Researcher: The binder covers a surface of a DUF4864 domain-containing protein from an Acidobacteriota bacterium, spanning strands, neighbouring helices and a loop.

The target is: MRLAKLGLVAALGATLYAGAVRAAAASEPAPELTPRQVVEAQLAALRANDEPTPDAGIRTAFRFASPENRRTTGPIDHFIAMVKNPVYAPLLNHRAAHLSETTEKDELARIKVTVLPEHGEEAAFVWILARVRAEGCDGCWMTSTVMRVESKHSPFSVAALRER

The starting minibinder is: MKKYTKENIEKLFKKIMKYIEERKKHGDISLDKDQQNLKAFKEKQKKYLDTPEEIKLVNKILEFLLEETEKEYKESKKKRKKK

The two are predicted to dock like this:
């Protein structure tokens, strides 16, 4: 029924006027994206990992990986296998995420992320971003590394996660 | 003179690990996963430290992590003394 699509368009129009609370639809690096927006874009993509195609979320995250990161994590099939490893898998299809304040120094930024995974206990990560001069994206924040950290006994915000 | 070298990477890593070990001695054994992941990070980076730019970036990342670790250590020590 084509008329149901008209109702959907109206709802999308209202979303547009509310403004992007998140870096919605960011799918690749851009100079105007902040470190926080880069992490939010990756988390949003990973939360819906198989939309519109299998592993689309992981592929989006790889587009944000810095050239130096890609030398250790690429090619894309290796990166996909790595993210599906139990260390990183809690990011896939997670139910909720909390991001710390951004700590920025020089051309590095750090954001602590805690997710409530689809299954199991919360998981915490440290995102480190670098501002790079990549082909086609001069001055862009890109992911340098993501390290899994202990959430239960870490000073990383279990209490802040609960408050959400 | 502050050189971004492979040797300085080792020094920074040792400092971070020393803070973690000290916190573990005072009952914060939850840091085992953090310690394992930092060791894995170091081993992975050794394999791919091929250019001056990569060496400089890893130095800067470890400096960043050291600052956080020092802050956490000081906060942990402060809590122990207030109890």
């Amino acid at each position: 029924m084509r008329l149901a699509k008209l109702g959907l368009v109206a709802a999308l129009g209202a979303t547009l006027y509310a403004g992007a609370v998140r870096a919605a639809a960011a799918s690749e690096p851009a100079p105007e994206l902040t470190p926080r927006q880069v992490v939010e874009a990756q988390l949003a993509a990973l939360r819906a990992n198989d939309e519109p195609t299998p592993d689309a979320g992981i592929r989006t995250a790889f587009r944000f990986a810095s050239p130096e990161n890609r030398r250790t994590t690429g090619p894309i099939d290796h990166f996909i296998a790595m993210v599906k490893n139990p260390v990183y898998a809690p990011l896939l299809n997670h139910r909720a995420a909390h991001l710390s304040e951004t700590t920025e120094k020089d051309e590095l930024a750090r954001i602590k992320v805690t997710v409530l995974p689809e299954h199991g206990e919360e998981a915490a990560f440290v995102w480190i971003l670098a501002r790079v001069r990549a082909e086609g994206c001069d001055g862009c924040w890109m992911t340098s590394t993501v390290m899994r950290v202990e959430s239960k006994h870490s000073p990383f915000s279990v209490a802040a996660l609960r408050e959400r | 003179m502050k050189k971004y070298t492979k040797e300085n990477i080792e020094k920074l890593f040792k400092k971070i690990m020393k803070y973690i070990e000290e916190r573990k001695k005072h009952g914060d054994i939850s840091l085992d996963k953090d310690q394992q992941n930092l060791k894995a990070f170091k081993e992975k980076q050794k394999k791919y430290l091929d250019t001056p730019e990569e060496i400089k970036l890893v130095n800067k990342i470890l400096e960043f992590l050291l600052e956080e670790t020092e802050k956490e250590y000081k906060e942990s020590k402060k809590k122990r003394k207030k109890k």

What does that surface offer?

Modeller: The target's strands present hydrophobic L108, I128 and M147, bordered by charged K105, R110 and R148. E68 and R71 lie on the helical side, E150 and K152 in the loop. The binder meets them mainly with helices 2 and 3. All structures and binding effects here come from computation, not measurement. Each trial is compared with the parent, the best design so far.

Researcher: What does the binder replacement K42->Y do?

Modeller: It is predicted to impair binding severely. K42, in helix 2, has no steady target contact, yet the variant has no reliable pose. The contacts don't explain why.

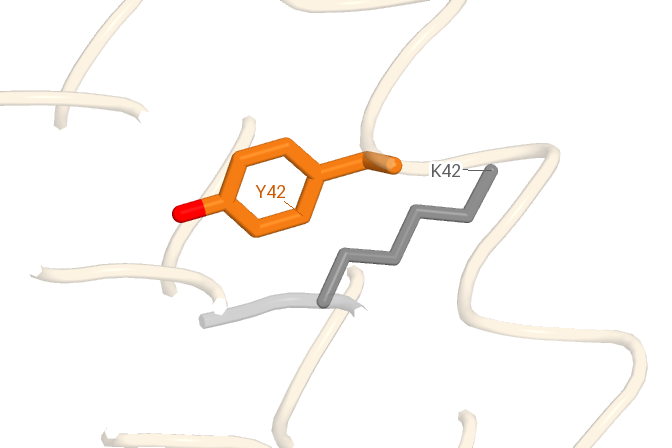
K42->Y is overlaid on the parent's pose with no target residue in range; close-ups show old side chains gray, new ones orange and target residues blue. Dashes in these pictures mark polar contacts in a single prediction; the description keeps to bonds found in a majority of the models.

Researcher: And F64->D, in helix 3?

Modeller: The modelled interaction gets much weaker. The phenylalanine rests against the target's T103, K105, L108, A109 and R110. A small, charged aspartate probably cannot replace that broad nonpolar contact, though its placement is uncertain.

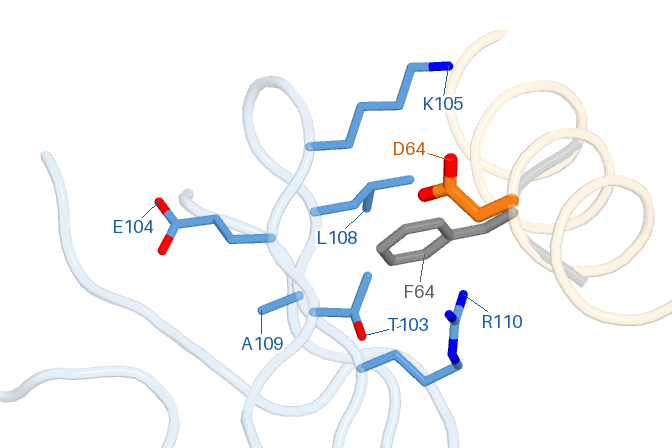
F64->D is overlaid on the parent's pose beside target K105, L108 and R110.

Researcher: What about K60->P with E68->R?

Modeller: The pair is expected to hurt badly, and leaves the pose unsettled. The binder's K60 only grazes target L108, while its E68 forms a salt bridge with target R110. Proline could disrupt helix 3 and arginine could repel R110, but their effects can't be separated.

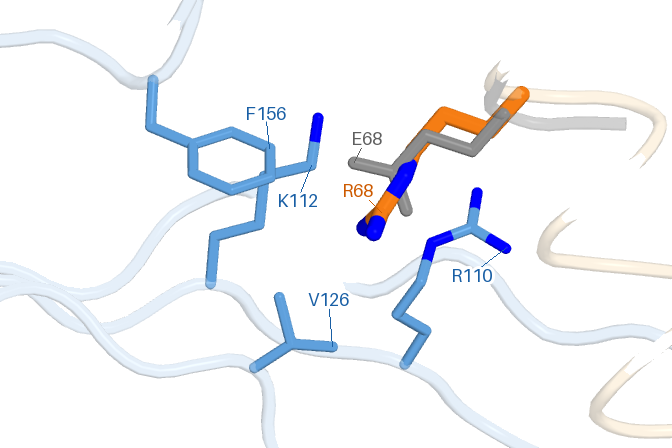
E68->R is overlaid on the parent's pose near target R110, K112 and V126.

Researcher: How does L57->V fare?

Modeller: It is a far poorer predicted binder, with no dependable pose. L57, in helix 3, lies against the target's E68. Valine is shorter and less suited to helices, so reach or local structure may suffer.

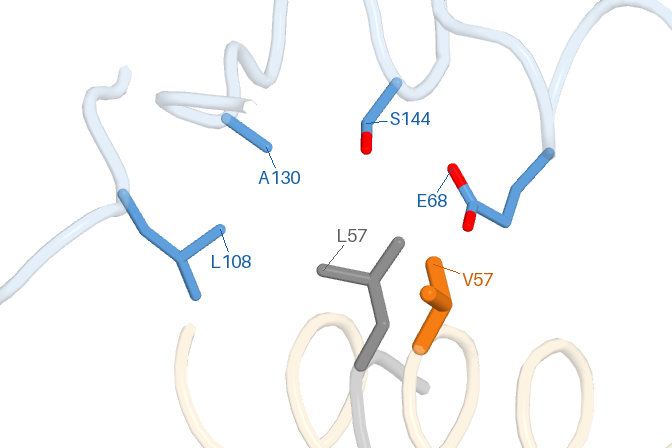
L57->V is shown with target E68, L108, A130 and S144.

Researcher: And the binder's E68->W?

Modeller: That is predicted to bind much worse. Glutamate both touches target R110 and complements its charge. Tryptophan is bulky and neutral, so losing the salt bridge is a plausible cause, although the variant cannot be placed reliably.

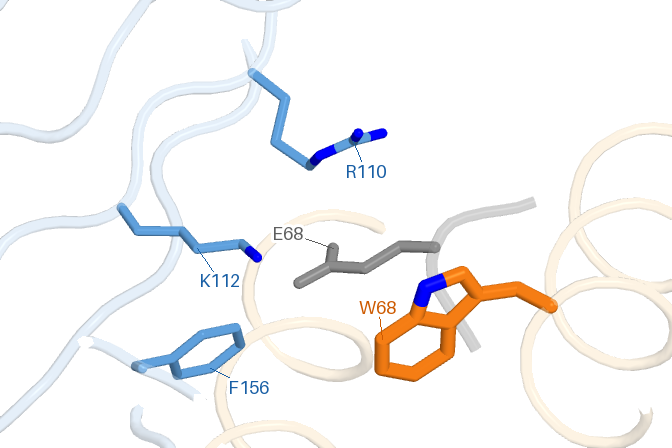
E68->W is overlaid on the parent's pose near target R110, K112 and F156.

Researcher: What happens with F64->H?

Modeller: The modelled interaction weakens sharply, and the pose is doubtful. Histidine keeps a ring, but a smaller, more polar one, which presumably suits the target patch around L108 and A109 less well.

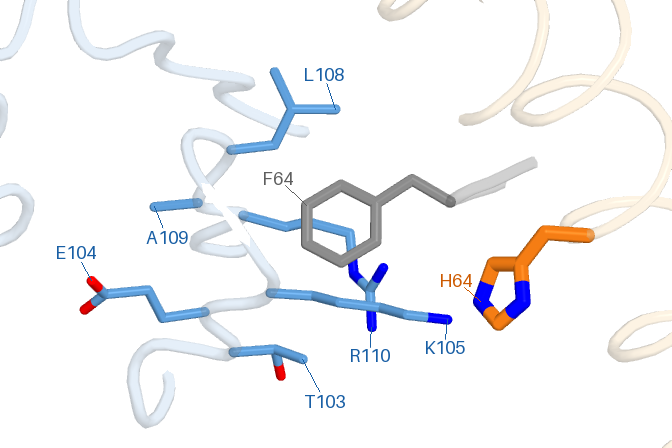
F64->H is overlaid on the parent's pose beside target K105, L108 and R110.

Researcher: And E67->A?

Modeller: It is expected to hurt. E67, in helix 3, forms a salt bridge with target K105, which alanine cannot do. That may explain the loss, though no clear pose emerges.

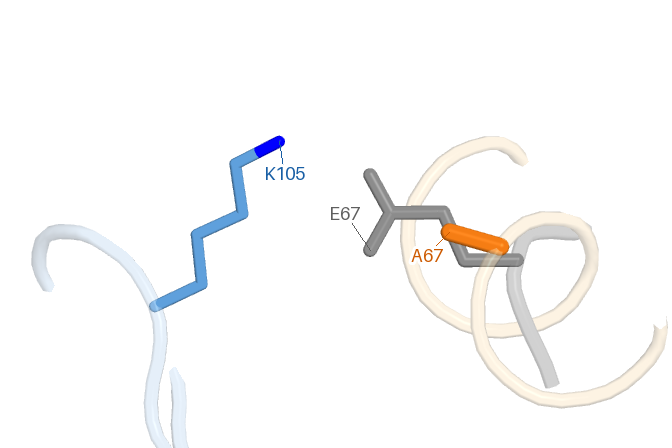
E67->A is shown with target K105.

Researcher: What does E54->S do?

Modeller: It is predicted to improve binding greatly. In helix 3, E54 has a salt bridge with target R71, whereas serine only brushes the target's R71 and E68. Elsewhere, binder D34 gains contact with target E150. Removing a negative charge near the target's E68 might help, but the contacts don't clearly explain so large a gain. This becomes the parent.

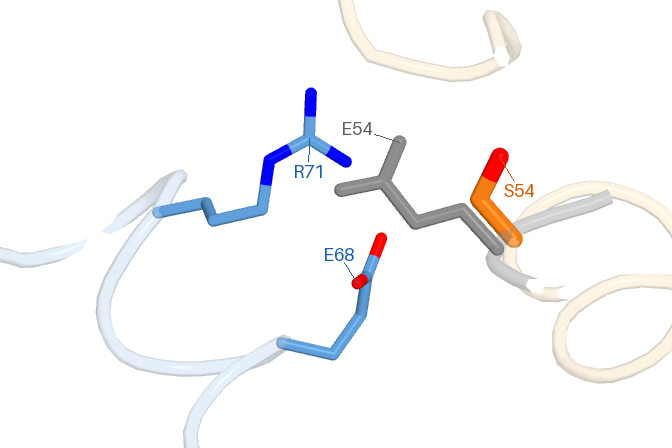
E54->S is shown with target E68 and R71.

Researcher: On that parent, what about F64->Y?

Modeller: It is a much poorer predicted binder, without a trustworthy pose. Here F64 lies against target K105, L108, A109 and R110, with a backbone hydrogen bond to R110. Tyrosine adds just a hydroxyl. Like aspartate and histidine, it is more polar than phenylalanine, suggesting that this site prefers a nonpolar side chain.

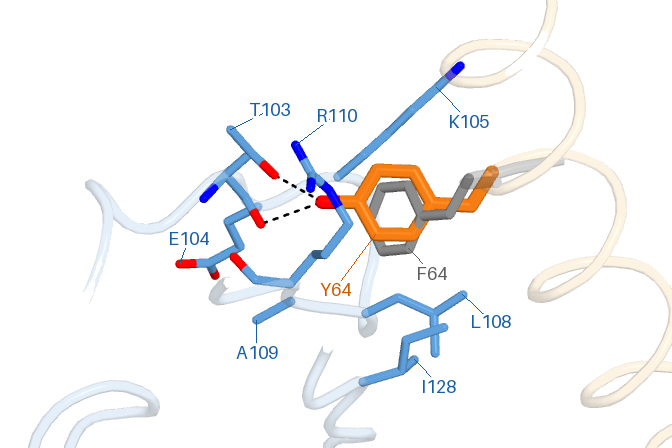
F64->Y is shown with target K105, L108, R110 and I128.

Researcher: And L31->K, in the loop before helix 2?

Modeller: The modelled interaction gets weaker. Leucine leans on target K152, while lysine merely skims E150. Binder F64 gains contact with target I128, but binder K33 loses its salt bridge and backbone hydrogen bond to E150. Leucine may help position this stretch.

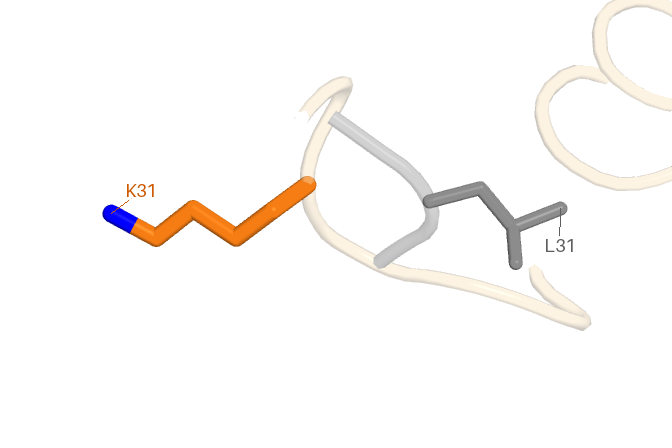
L31->K is shown with the parent laid onto the new pose and no target residue in range.

Researcher: How does L31->V compare?

Modeller: It is predicted to bind far worse than the parent. Valine makes no steady target contact, and binder K33 loses its contact with target R148 and its salt bridge to E150. Both replacements give up K152, so leucine's combination of reach and hydrophobicity seems to matter.

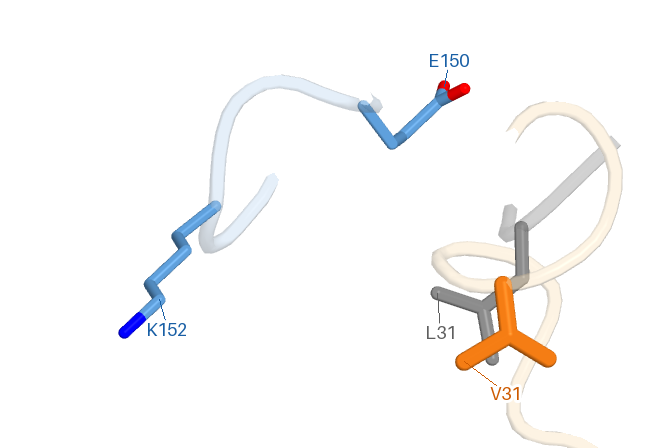
L31->V is shown with target E150 and K152.

Researcher: What about D32->Y?

Modeller: That is expected to hurt. D32, early in helix 2, lightly touches target E150, and tyrosine finds no lasting partner. The K33 salt bridge to E150 goes, as does binder I61's contact with target I128. The effect may be indirect, since aspartate often stabilizes the start of a helix.

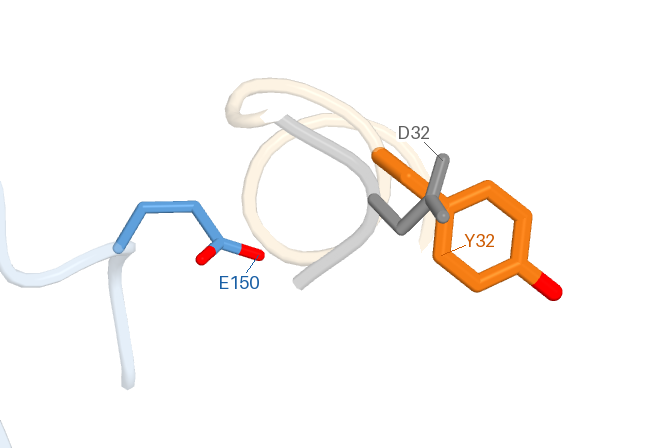
D32->Y is shown with target E150.

Researcher: And K42->P?

Modeller: It is predicted to impair binding heavily. Neither residue steadily contacts the target. Binder helix 3 gains contacts, but K33 loses its hold on target R148 and its backbone hydrogen bond to E150. Proline can distort a helix, yet tyrosine also fares badly here, so the preference for lysine remains unexplained.

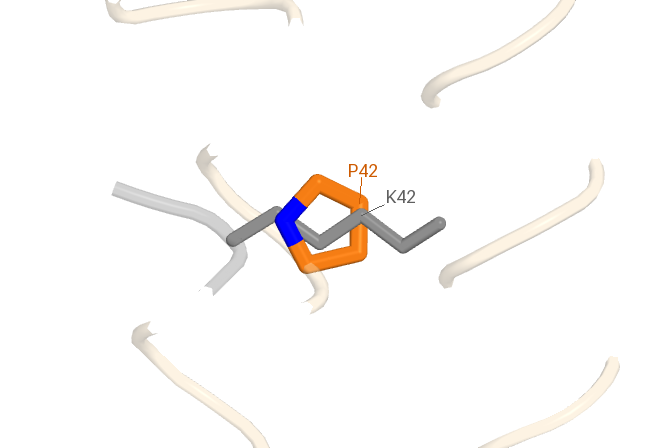
K42->P is shown with the parent laid onto the new pose and no target residue in range.

Researcher: What do N37->S and L38->Y do together?

Modeller: They make a better predicted binder. In helix 2, serine keeps asparagine's hydrogen bond to the target's R148 backbone and now sits against M147. Tyrosine also reaches M147, where leucine had no steady contact. In helix 3, I61 gains target L108, and F64 and L65 gain I128. Fuller hydrophobic coverage is a likely reason, though neither replacement can be credited alone. Both join E54->S in the parent.

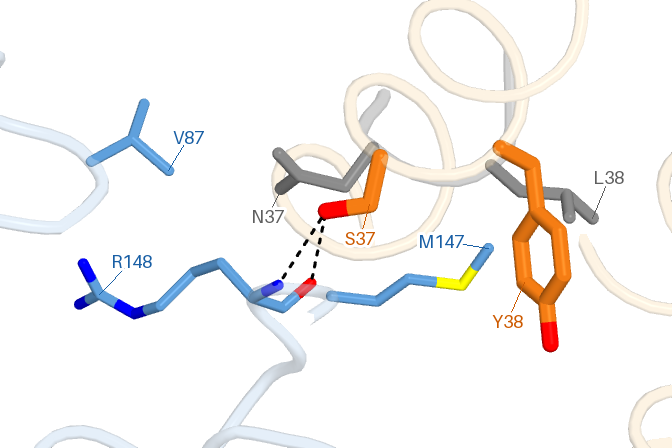
N37->S and L38->Y are shown with target V87, M147 and R148.

Researcher: And K33->E with K79->Y?

Modeller: The modelled interaction gets far weaker. K33 touches target R148, V149 and E150, with a salt bridge and backbone hydrogen bond to E150. Glutamate keeps only the R148 contact. In helix 3, tyrosine settles against target H153, which K79 hardly reaches, and the binder's loop makes new contacts with E150. Charge reversal beside E150 may outweigh these, but it isn't tested alone.

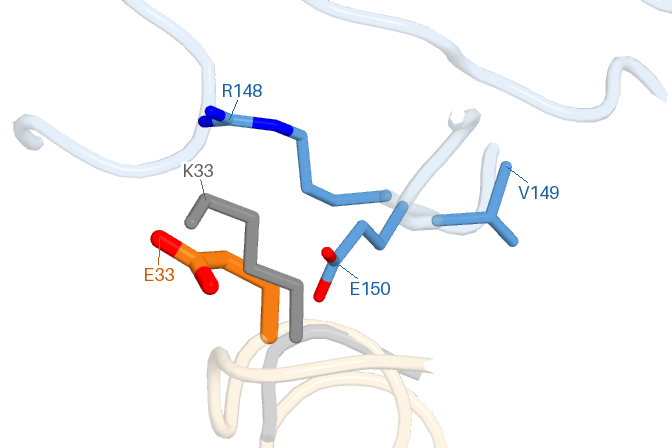
K33->E is shown with target R148, V149 and E150.

Researcher: How about Q45->L?

Modeller: It is expected to hurt a great deal. Q45, in helix 2, hydrogen-bonds to the target's E68. Leucine's side chain cannot, and makes no steady contact. The binder shifts, suggesting that this polar link helps position it.

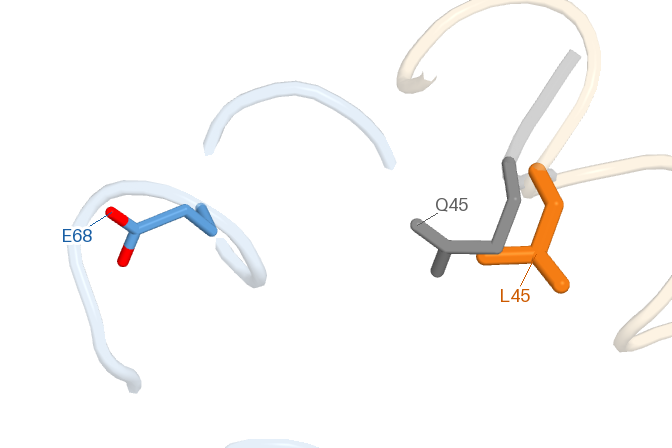
Q45->L is shown with target E68.

Researcher: And S37->D with the binder's E68->Q?

Modeller: This variant is predicted to bind much worse. Aspartate loses serine's contact with target M147 and its hydrogen bond to the R148 backbone. Glutamine still touches target R110, but without a salt bridge. The pose shifts, and binder K33 loses several contacts. Either replacement could be responsible.

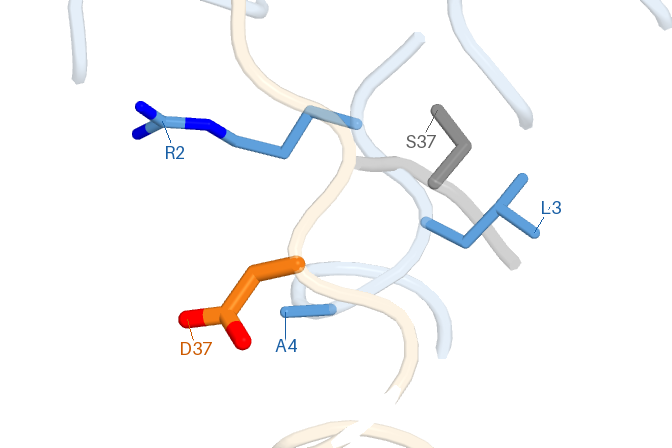
S37->D is shown near target R2, L3 and A4, with the parent laid onto the new pose.

Researcher: What does F13->Y do?

Modeller: It is predicted to improve binding, and is kept. Neither residue at this helix 1 position steadily touches the target, so the contacts offer no explanation. An effect on the binder's own fold is possible.

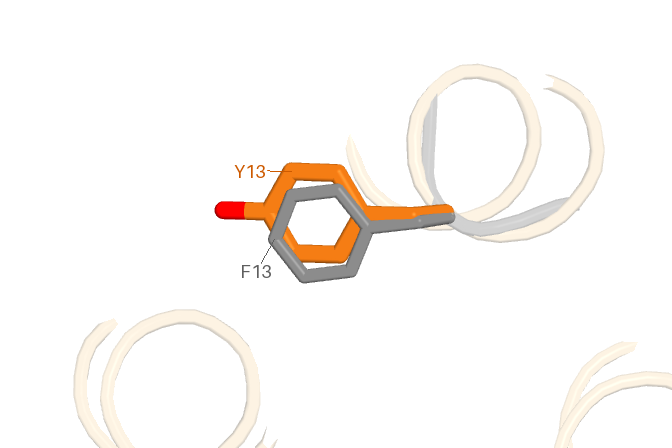
F13->Y is shown with no target residue in range.

Researcher: Which design is best overall?

Modeller: The one carrying F13->Y, N37->S, L38->Y and E54->S. It has a confidently modelled interface and is a far better predicted binder than the start.

Its sequence is: MKKYTKENIEKLYKKIMKYIEERKKHGDISLDKDQQSYKAFKEKQKKYLDTPESIKLVNKILEFLLEETEKEYKESKKKRKKK

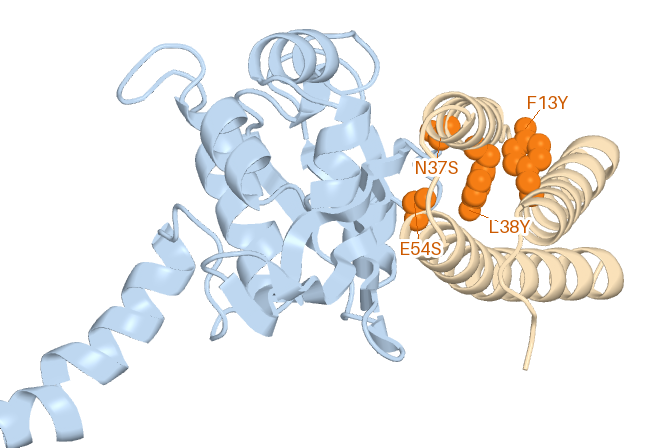
The final complex has the target pale blue, the binder pale orange and the changed side chains as orange spheres.

Researcher: So what does this target want from a binder?

Modeller: The predictions favor hydrophobic coverage of the target's L108, I128 and M147 by binder I61, F64 and L65, with phenylalanine preferred at 64 and the S37 and Y38 pair against M147. Around that centre, they favor acidic binder residues at 67 and 68 facing target K105 and R110, lysine at 33 facing E150, and a hydrogen-bonding glutamine at 45. Leucine is preferred at 31 and 57, and serine over glutamate at 54, despite the lost salt bridge. They disfavor polar side chains at 64, proline within the binding helices, and replacing D32 or K42 with the residues tried, even though those positions make little or no contact.